The binder covered a patch of strand and adjoining helices on a putative endonuclease from Thermodesulfobacteriota. All structures and binding outcomes here were computed, and none was measured.

Target sequence: MKNWQVYLLKCSDNSLYCGVTKDLDNRLSNHNNGTASKYTRSRLPVNIVAVKNDLTKKEAFKLEYQIKKLPAEKKISALKRGNPERGNPKK

Starting nanobody (VHH), 125 residues: EVQLVESGGGVVQPGGSLRLSCAASGFTISDYIMYWYRQAAGIERELIAAILRDGGKMYVDSVKGRFTISRDNSENTMYLQMNSLRAEDTGLYYCARFPPSPKEKFYTLEESLSWGQGTLVTVSS

Structure prediction before any mutation:
């Protein structure tokens, strides 16, 4: 089922938070009400900067894990591609 | 057709007040996240306030306590009440609409916003 989203928020300290959800509108409201994440609760307000839709649960959690490791300046482009699109998959 | 029309800008002295309006047509304002941005000369547009679909409000620190975002669903209009205005508040003020669930596989905030034409606020020093 492809109803998962991976999203990036810009926080008040200019850091980027990466999360997953099935309901982005509700999740954003919970972040700004301080009920979603310890990280964002101390860095309010937060706002959406990028979203990837139509993922399975497995795809979304894998992508979130990969993006969290990246420097902030690479997170949006990595979310767009999902994984590097260059070349063919390895054997 | 989606349209956003800002009004209420003008010239005020420091410490003064203005109320900006954003009249929306072609959509129901309460179904969307609505933003106020401003743009000073030589600077990129900056987000200053938001009102969420559930009525939750967000402000950046530079305007918190001085500006109040609100909407009137019966008039399909969003407002920005600006008090204690400062010279650094001078600029073009835009309202913007953000769709809650675009159908696109990937999107950014900047690519998804619909903008009005802006209304000029000048705070004389």
């Amino acid at each position: 089922m492809k109803n998962w989203q991976v999203y990036l928020l810009k926080c008040s300290d200019n850091s980027l938070y990466c999360g997953v959800t099935k309901d982005l509108d509700n999740r954003l409201s919970n972040h700004n009400n301080g009920t979603a994440s310890k990280y964002t609760r101390s860095r309010l307000p937060v706002n959406i900067v990028a979203v990837k839709n139509d993922l399975t649960k497995k795809e979304a959690f894998k992508l979130e894990y990969q993006i969290k490791k990246l420097p902030a300046e690479k997170k949006i482009s990595a979310l767009k591609r999902g994984n590097p699109e260059r070349g063919n998959p390895k054997k | 057709e989606v349209q956003l029309v800002e009004s209420g800008g003008g010239v005020v002295q420091p410490g003064g007040s203005l109320r900006l309006s954003c009249a929306a047509s072609g959509f129901t304002i309460s179904d969307y996240i609505m933003y106020w941005y401003r743009q000073a000369a030589g600077i990129e547009r900056e987000l200053i306030a938001a009102i969420l679909r559930d009525g939750g409000k967000m402000y950046v620190d530079s305007v918190k306590g001085r500006f109040t975002i609100s909407r009137d669903n019966s008039e399909n209009t969003m407002y920005l009440q600006m008090n204690s205005l400062r010279a650094e508040d001078t600029g073009l003020y835009y309202c913007a609409r953000f769709p809650p669930s675009p159908k696109e596989k990937f999107y950014t905030l900047e690519e998804s916003l619909s903008w009005g034409q802006g209304t000029l606020v000048t705070v004389s020093s």

Numbering is sequential along each chain and follows no antibody scheme. In the starting model, the binder's CDR3 ran alongside the target strand, with K105, Y107 and L109 making backbone hydrogen bonds to target N53, V51 and V49, respectively. Binder F106 rested against target A50, L79 and K80. CDR2 met the helix carrying target D25 and S29, while Y35 of CDR1 hydrogen-bonded to target N47.

## Round 1: K103R

Against the starting design, K103R was predicted to be about equivalent. The CDR3 lysine had only grazed target D54, and the arginine found no lasting partner. Binder P102 also lost its backbone hydrogen bond to target N53, at little apparent cost. The starting design remained the incumbent.

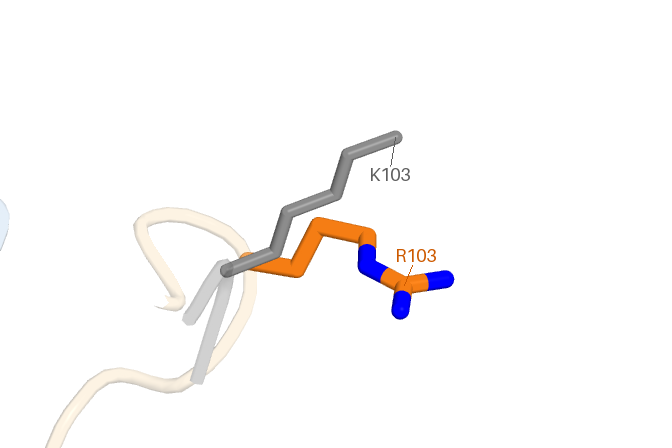
K103R, with the old side chain gray and the new one orange; target residues, blue in close-ups, were too distant to be drawn. Only one of the repeated predictions is pictured each time, with dashes for its possible hydrogen bonds; the description keeps to bonds found in a majority of the models.

## Round 2: I33W/Y107D

The prediction marked I33W/Y107D as strongly affinity-reducing. In CDR1, I33 had just reached target L28, whereas tryptophan lay against target L24, D25, L28 and I48 and hydrogen-bonded to D25. In CDR3, aspartate kept the backbone bond to target V51 but lost the tyrosine's packing there. The binder also shifted on the target. Either the added bulk or the lost ring could have been responsible, and both replacements were dropped.

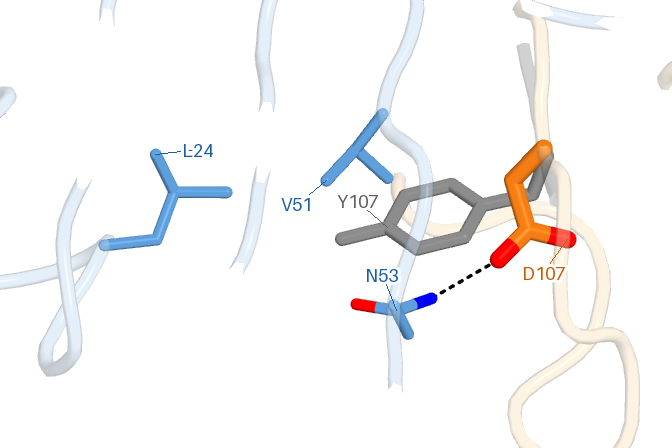
Y107D with target L24, V51 and N53.

## Round 3: F106E

The F106E change badly hurt predicted binding. The CDR3 phenylalanine had bridged target A50 on the strand and L79 and K80 on a helix. With glutamate, the binder could not be placed reliably, so there were no new contacts to interpret. A carboxylate was presumably a poor substitute for a large nonpolar ring, even with a target lysine nearby. F106 stayed.

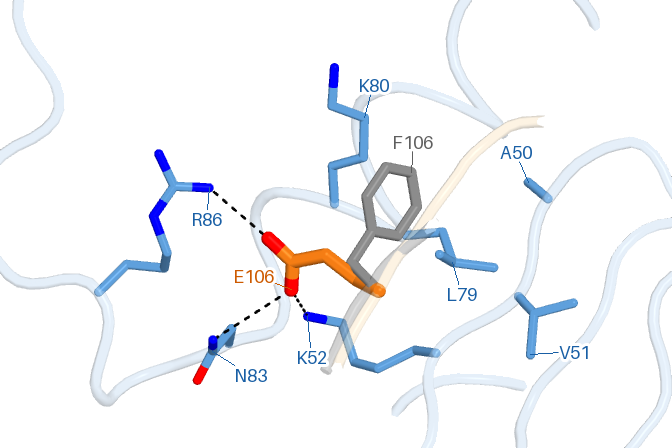
F106E with target residues including A50, K52, L79 and K80.

## Round 4: S101K/T108I

The expected effect of S101K/T108I was stronger binding, and this CDR3 variant became the incumbent. S101 had lacked a stable contact, while lysine formed a salt bridge with target D54. T108 had brushed target V49 and A50, and isoleucine extended that light contact to target I76, replacing a hydroxyl with hydrocarbon among nonpolar neighbors.

Hydrogen bonds from binder P102 to target N53 and from binder K105 to the target D54 backbone were lost. Both replacements made chemical sense, but this round could not divide the credit.

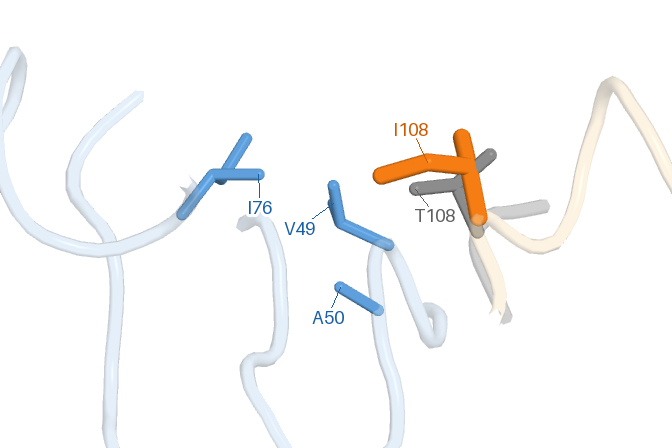
T108I with target V49, A50 and I76.

## Round 5: I108V/L109W

The calculations indicated that I108V/L109W disfavored complex formation. The shorter valine no longer reached target I76. Tryptophan kept the leucine's contact with target I48 and backbone bond to V49, and added packing against V49. Meanwhile, binder Y35 lost its hold on target N47, and binder R53 stopped packing against target D25. The indole may have pushed its neighbors out of place, though the valine could also have contributed. Neither was kept.

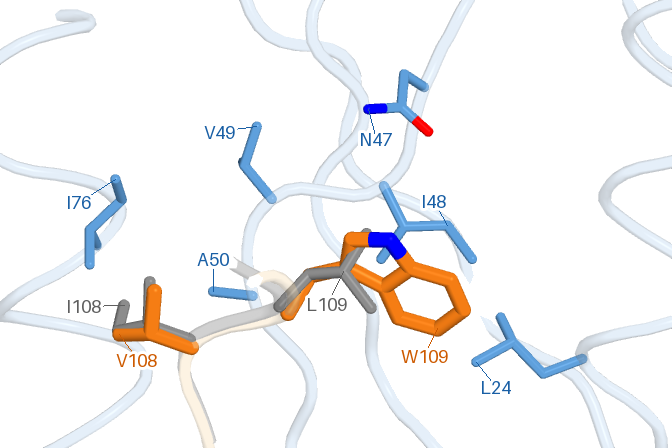
I108V/L109W with target residues including N47, I48, V49 and I76.

## Round 6: Y35F/L52G

The modelled interaction suffered greatly with Y35F/L52G. Removing the tyrosine hydroxyl eliminated the hydrogen bond to target N47 and left the ring only skimming that residue. In CDR2, glycine offered nothing in place of the leucine's contact with target S29. Polar bonding and packing disappeared together, so their separate costs were unknown. The incumbent stood.

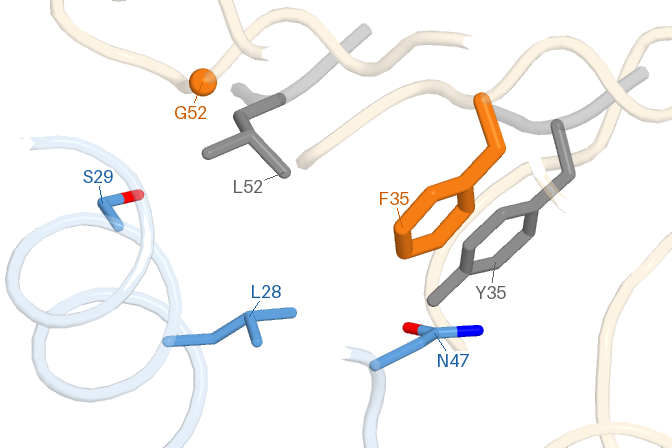
Y35F/L52G with target L28, S29 and N47.

## Round 7: D54S

Compared with the incumbent, binder D54S was computed to be roughly equivalent, and it was not adopted. The CDR2 aspartate had hydrogen-bonded to target S29, which the shorter serine only just reached. That bond apparently contributed little, as often happens when water can satisfy the same polar groups.

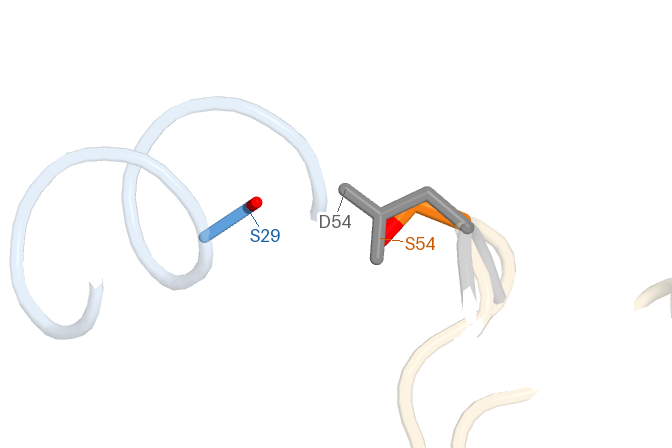
Binder D54S with target S29.

## Round 8: Y107L

Y107L was classed as affinity-reducing in the prediction. Leucine preserved both the backbone hydrogen bond and the packing with target V51, but neighboring binder F106 lost the contact it had by then with target K52. Gains between binder K105 and target D54, and binder L109 and target V49, did not compensate. The broad aromatic ring may have seated CDR3 better than a branched side chain could, and Y107 stayed.

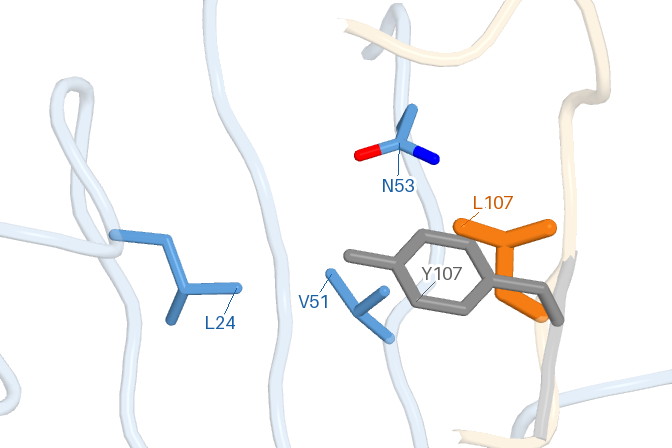
Y107L with target L24, V51 and N53.

## Round 9: D54G/I108P

The D54G/I108P change severely hurt modelled binding and was discarded. Glycine gave up the hydrogen bond to target S29, and proline lost touch with target I76 while staying near V49 and A50. Since D54S had shed the same bond harmlessly, proline was the likelier culprit: it restricts the backbone, here between binder residues paired with the target strand. A cost from glycine's flexibility could not be excluded.

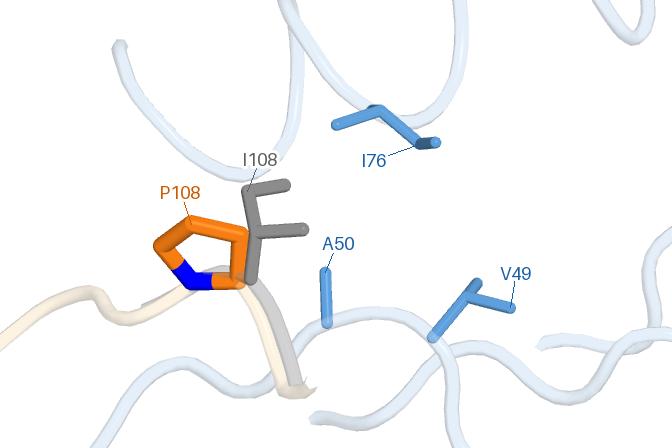
I108P with target V49, A50 and I76.

## Round 10: G56V

With G56V, binding was expected to get stronger, and the replacement joined the incumbent. This CDR2 glycine had made no persistent contact, whereas valine lightly met target S29 and N33. Binder L52 also gained packing against target L28. A small branched side chain plausibly filled spare room and helped the loop settle onto the helix.

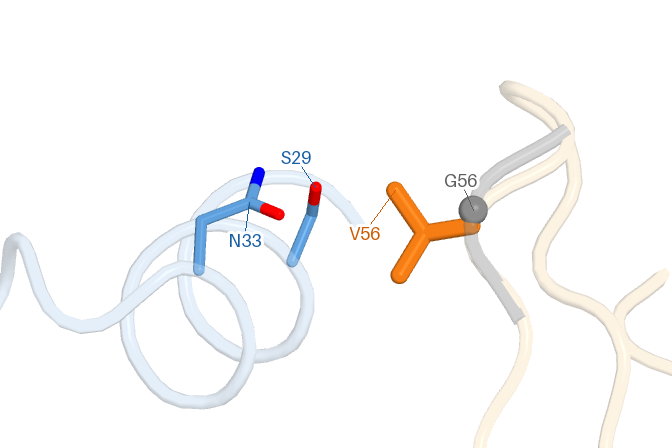
G56V with target S29 and N33.

## Round 11: P102S/F106V

According to the calculations, P102S/F106V made complex formation less favorable. Serine lost the proline's faint contact with target N53. Valine still lay against target K52 and K80 but no longer reached A50 or L79, although binder I108 picked up contact with target K80. Underfilling the phenylalanine's site was a reasonable explanation, with a looser loop after proline removal as another. The pair was dropped.

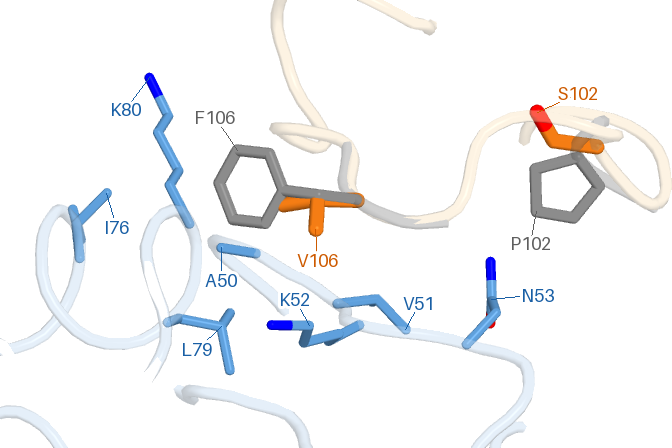
P102S/F106V with target residues including A50, K52, N53, L79 and K80.

## Round 12: I33P/Y107R

The predicted interaction with the I33P/Y107R variant suffered heavily, leaving the incumbent in place. Proline retained the contact that I33 now made with target D25, and arginine retained the tyrosine's backbone bond and packing with target V51. Binder F106 lost contact with target K52, as it had with Y107L. These modest differences did not explain so large a drop. Strain in CDR1 or a charge beside target V51 might have contributed.

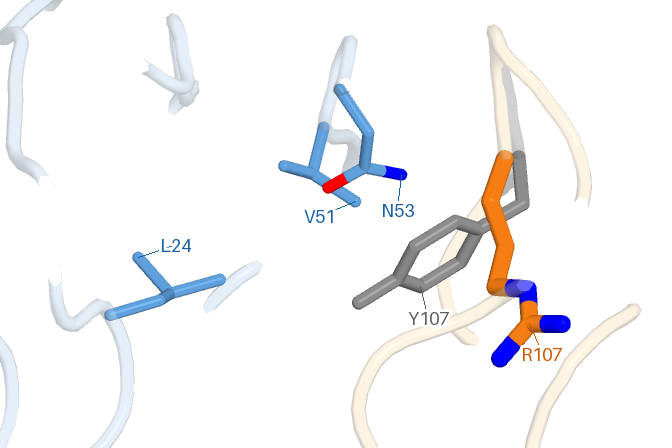
Y107R with target L24, V51 and N53.

## Round 13: K103R

Set against the current incumbent, K103R was predicted to be better, and it was carried forward. Lysine had no stable partner in this background, while arginine grazed target N53. Binder K105 regained its hydrogen bond to the target D54 backbone, and binder M58 lost contact with target N32.

The same replacement had been neutral in round 1. Its benefit therefore seemed to depend on the replacements acquired since, perhaps because the K105 bond had still been intact at the first attempt.

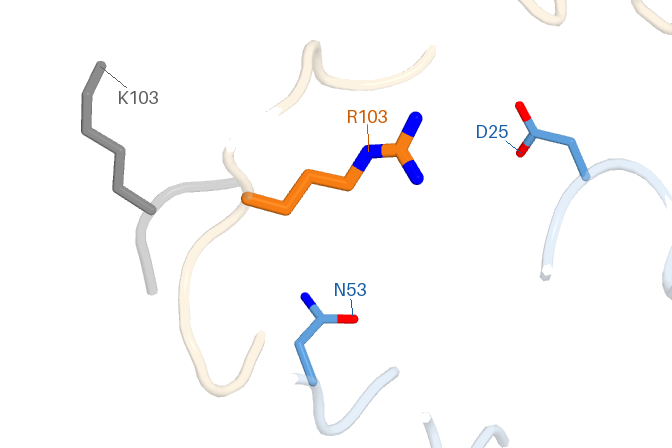
K103R with target D25 and N53.

## Round 14: L109F

The computed verdict on L109F was reduced affinity. Phenylalanine preserved the leucine's contacts and added packing against target V49, while binder F98 gained target L24 and D25. However, binder Y35, L52 and R53 lost their packing against target N47, L28 and D25, respectively. As with tryptophan here, a larger side chain appeared to gain local contact at the expense of CDR1 and CDR2. Leucine was retained.

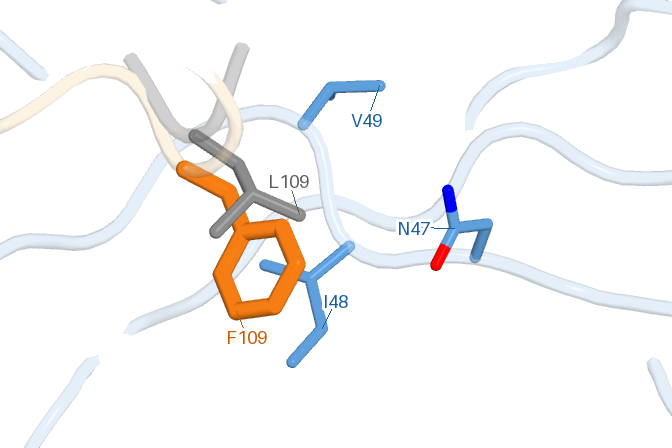
L109F with target N47, I48 and V49.

## Round 15: F106S

The F106S change was very damaging to predicted binding and was rejected. Serine stayed against target K52 and hydrogen-bonded to the target K80 backbone, but the ring's packing with A50, L79 and K80 was gone. Farther away, hydrogen bonds from binder Y35 to target N47 and binder D54 to target S29 also disappeared. In line with the glutamate and valine variants, this suggested that the site needed nonpolar bulk.

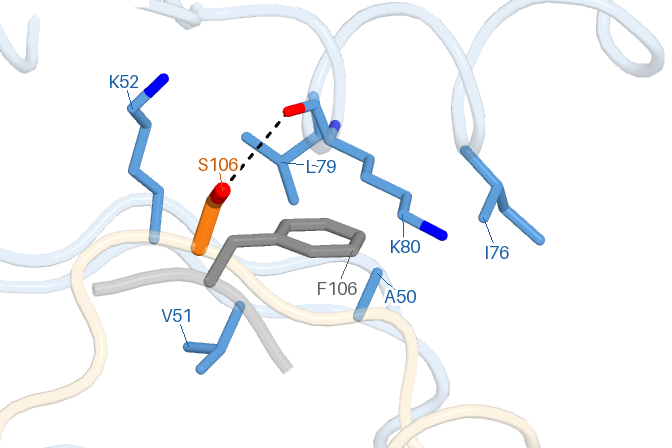
F106S with target residues including A50, K52, L79 and K80.

## Round 16: I108T

The expected result of I108T was much weaker binding, so isoleucine stayed. Both side chains made only light contact with target V49, A50 and I76. Binder K105 lost its bond to the target D54 backbone, while binder L109 gained packing against target V49.

The contacts hardly accounted for the size of the loss, though placing a hydroxyl among nonpolar residues may have been costly. This reversal isolated one of the round 4 replacements and showed that I108 mattered to the prediction, at least in this background.

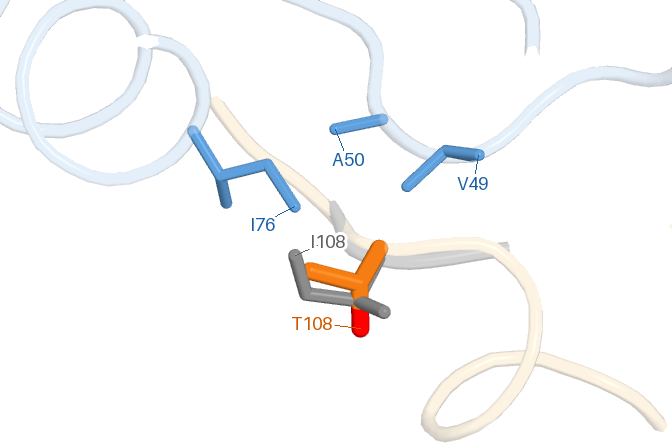
I108T with target V49, A50 and I76.

## Round 17: F98G

The calculations showed F98G working against complex formation. The CDR3 phenylalanine had rested on target I48, and glycine made no lasting contact. Binder M58 regained contact with target N32, but the lost hydrophobic cover, and possibly a more flexible loop, seemed to outweigh that. The incumbent was unchanged.

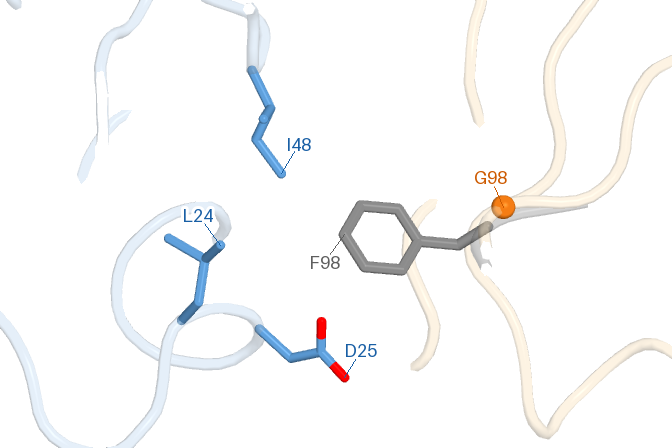
F98G with target L24, D25 and I48.

## The resulting design

The best design overall carried G56V/S101K/K103R/T108I. It was predicted to bind far better than the start, and its interface was modelled with confidence.

Final sequence: EVQLVESGGGVVQPGGSLRLSCAASGFTISDYIMYWYRQAAGIERELIAAILRDGVKMYVDSVKGRFTISRDNSENTMYLQMNSLRAEDTGLYYCARFPPKPREKFYILEESLSWGQGTLVTVSS

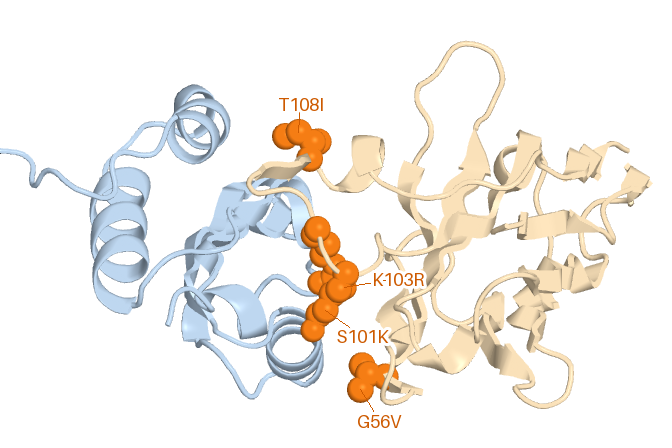
The whole final complex, with the target pale blue, the binder pale orange and the side chains of G56V/S101K/K103R/T108I as orange spheres.

## What this target wanted

The predictions favored a CDR3 paired through its backbone with target V49, V51 and N53, and furnished with well-fitted, largely nonpolar side chains. On the binder, that meant phenylalanine at 106 between strand and helix, tyrosine at 107 over target V51, isoleucine at 108 toward target I76, and leucine at 109 with phenylalanine at 98 against target I48.

Around that core, they favored valine at binder 56 and, in the later background, arginine at 103. Binder K101 was carried along but never tested alone. Binder Y35 and L52 looked worth preserving, though they were only changed together, whereas binder D54 tolerated serine.

The replacements to avoid, as modelled, were small or charged residues at binder 106, leucine at 107, threonine at 108, aromatic bulk at 109 and glycine at 98. Charges at 107, proline or valine at 108, and tryptophan or proline at 33 were also suspect, but each appeared only in a losing pair. Extra contact at one position was a poor guide to predicted affinity when it came with losses elsewhere in the interface.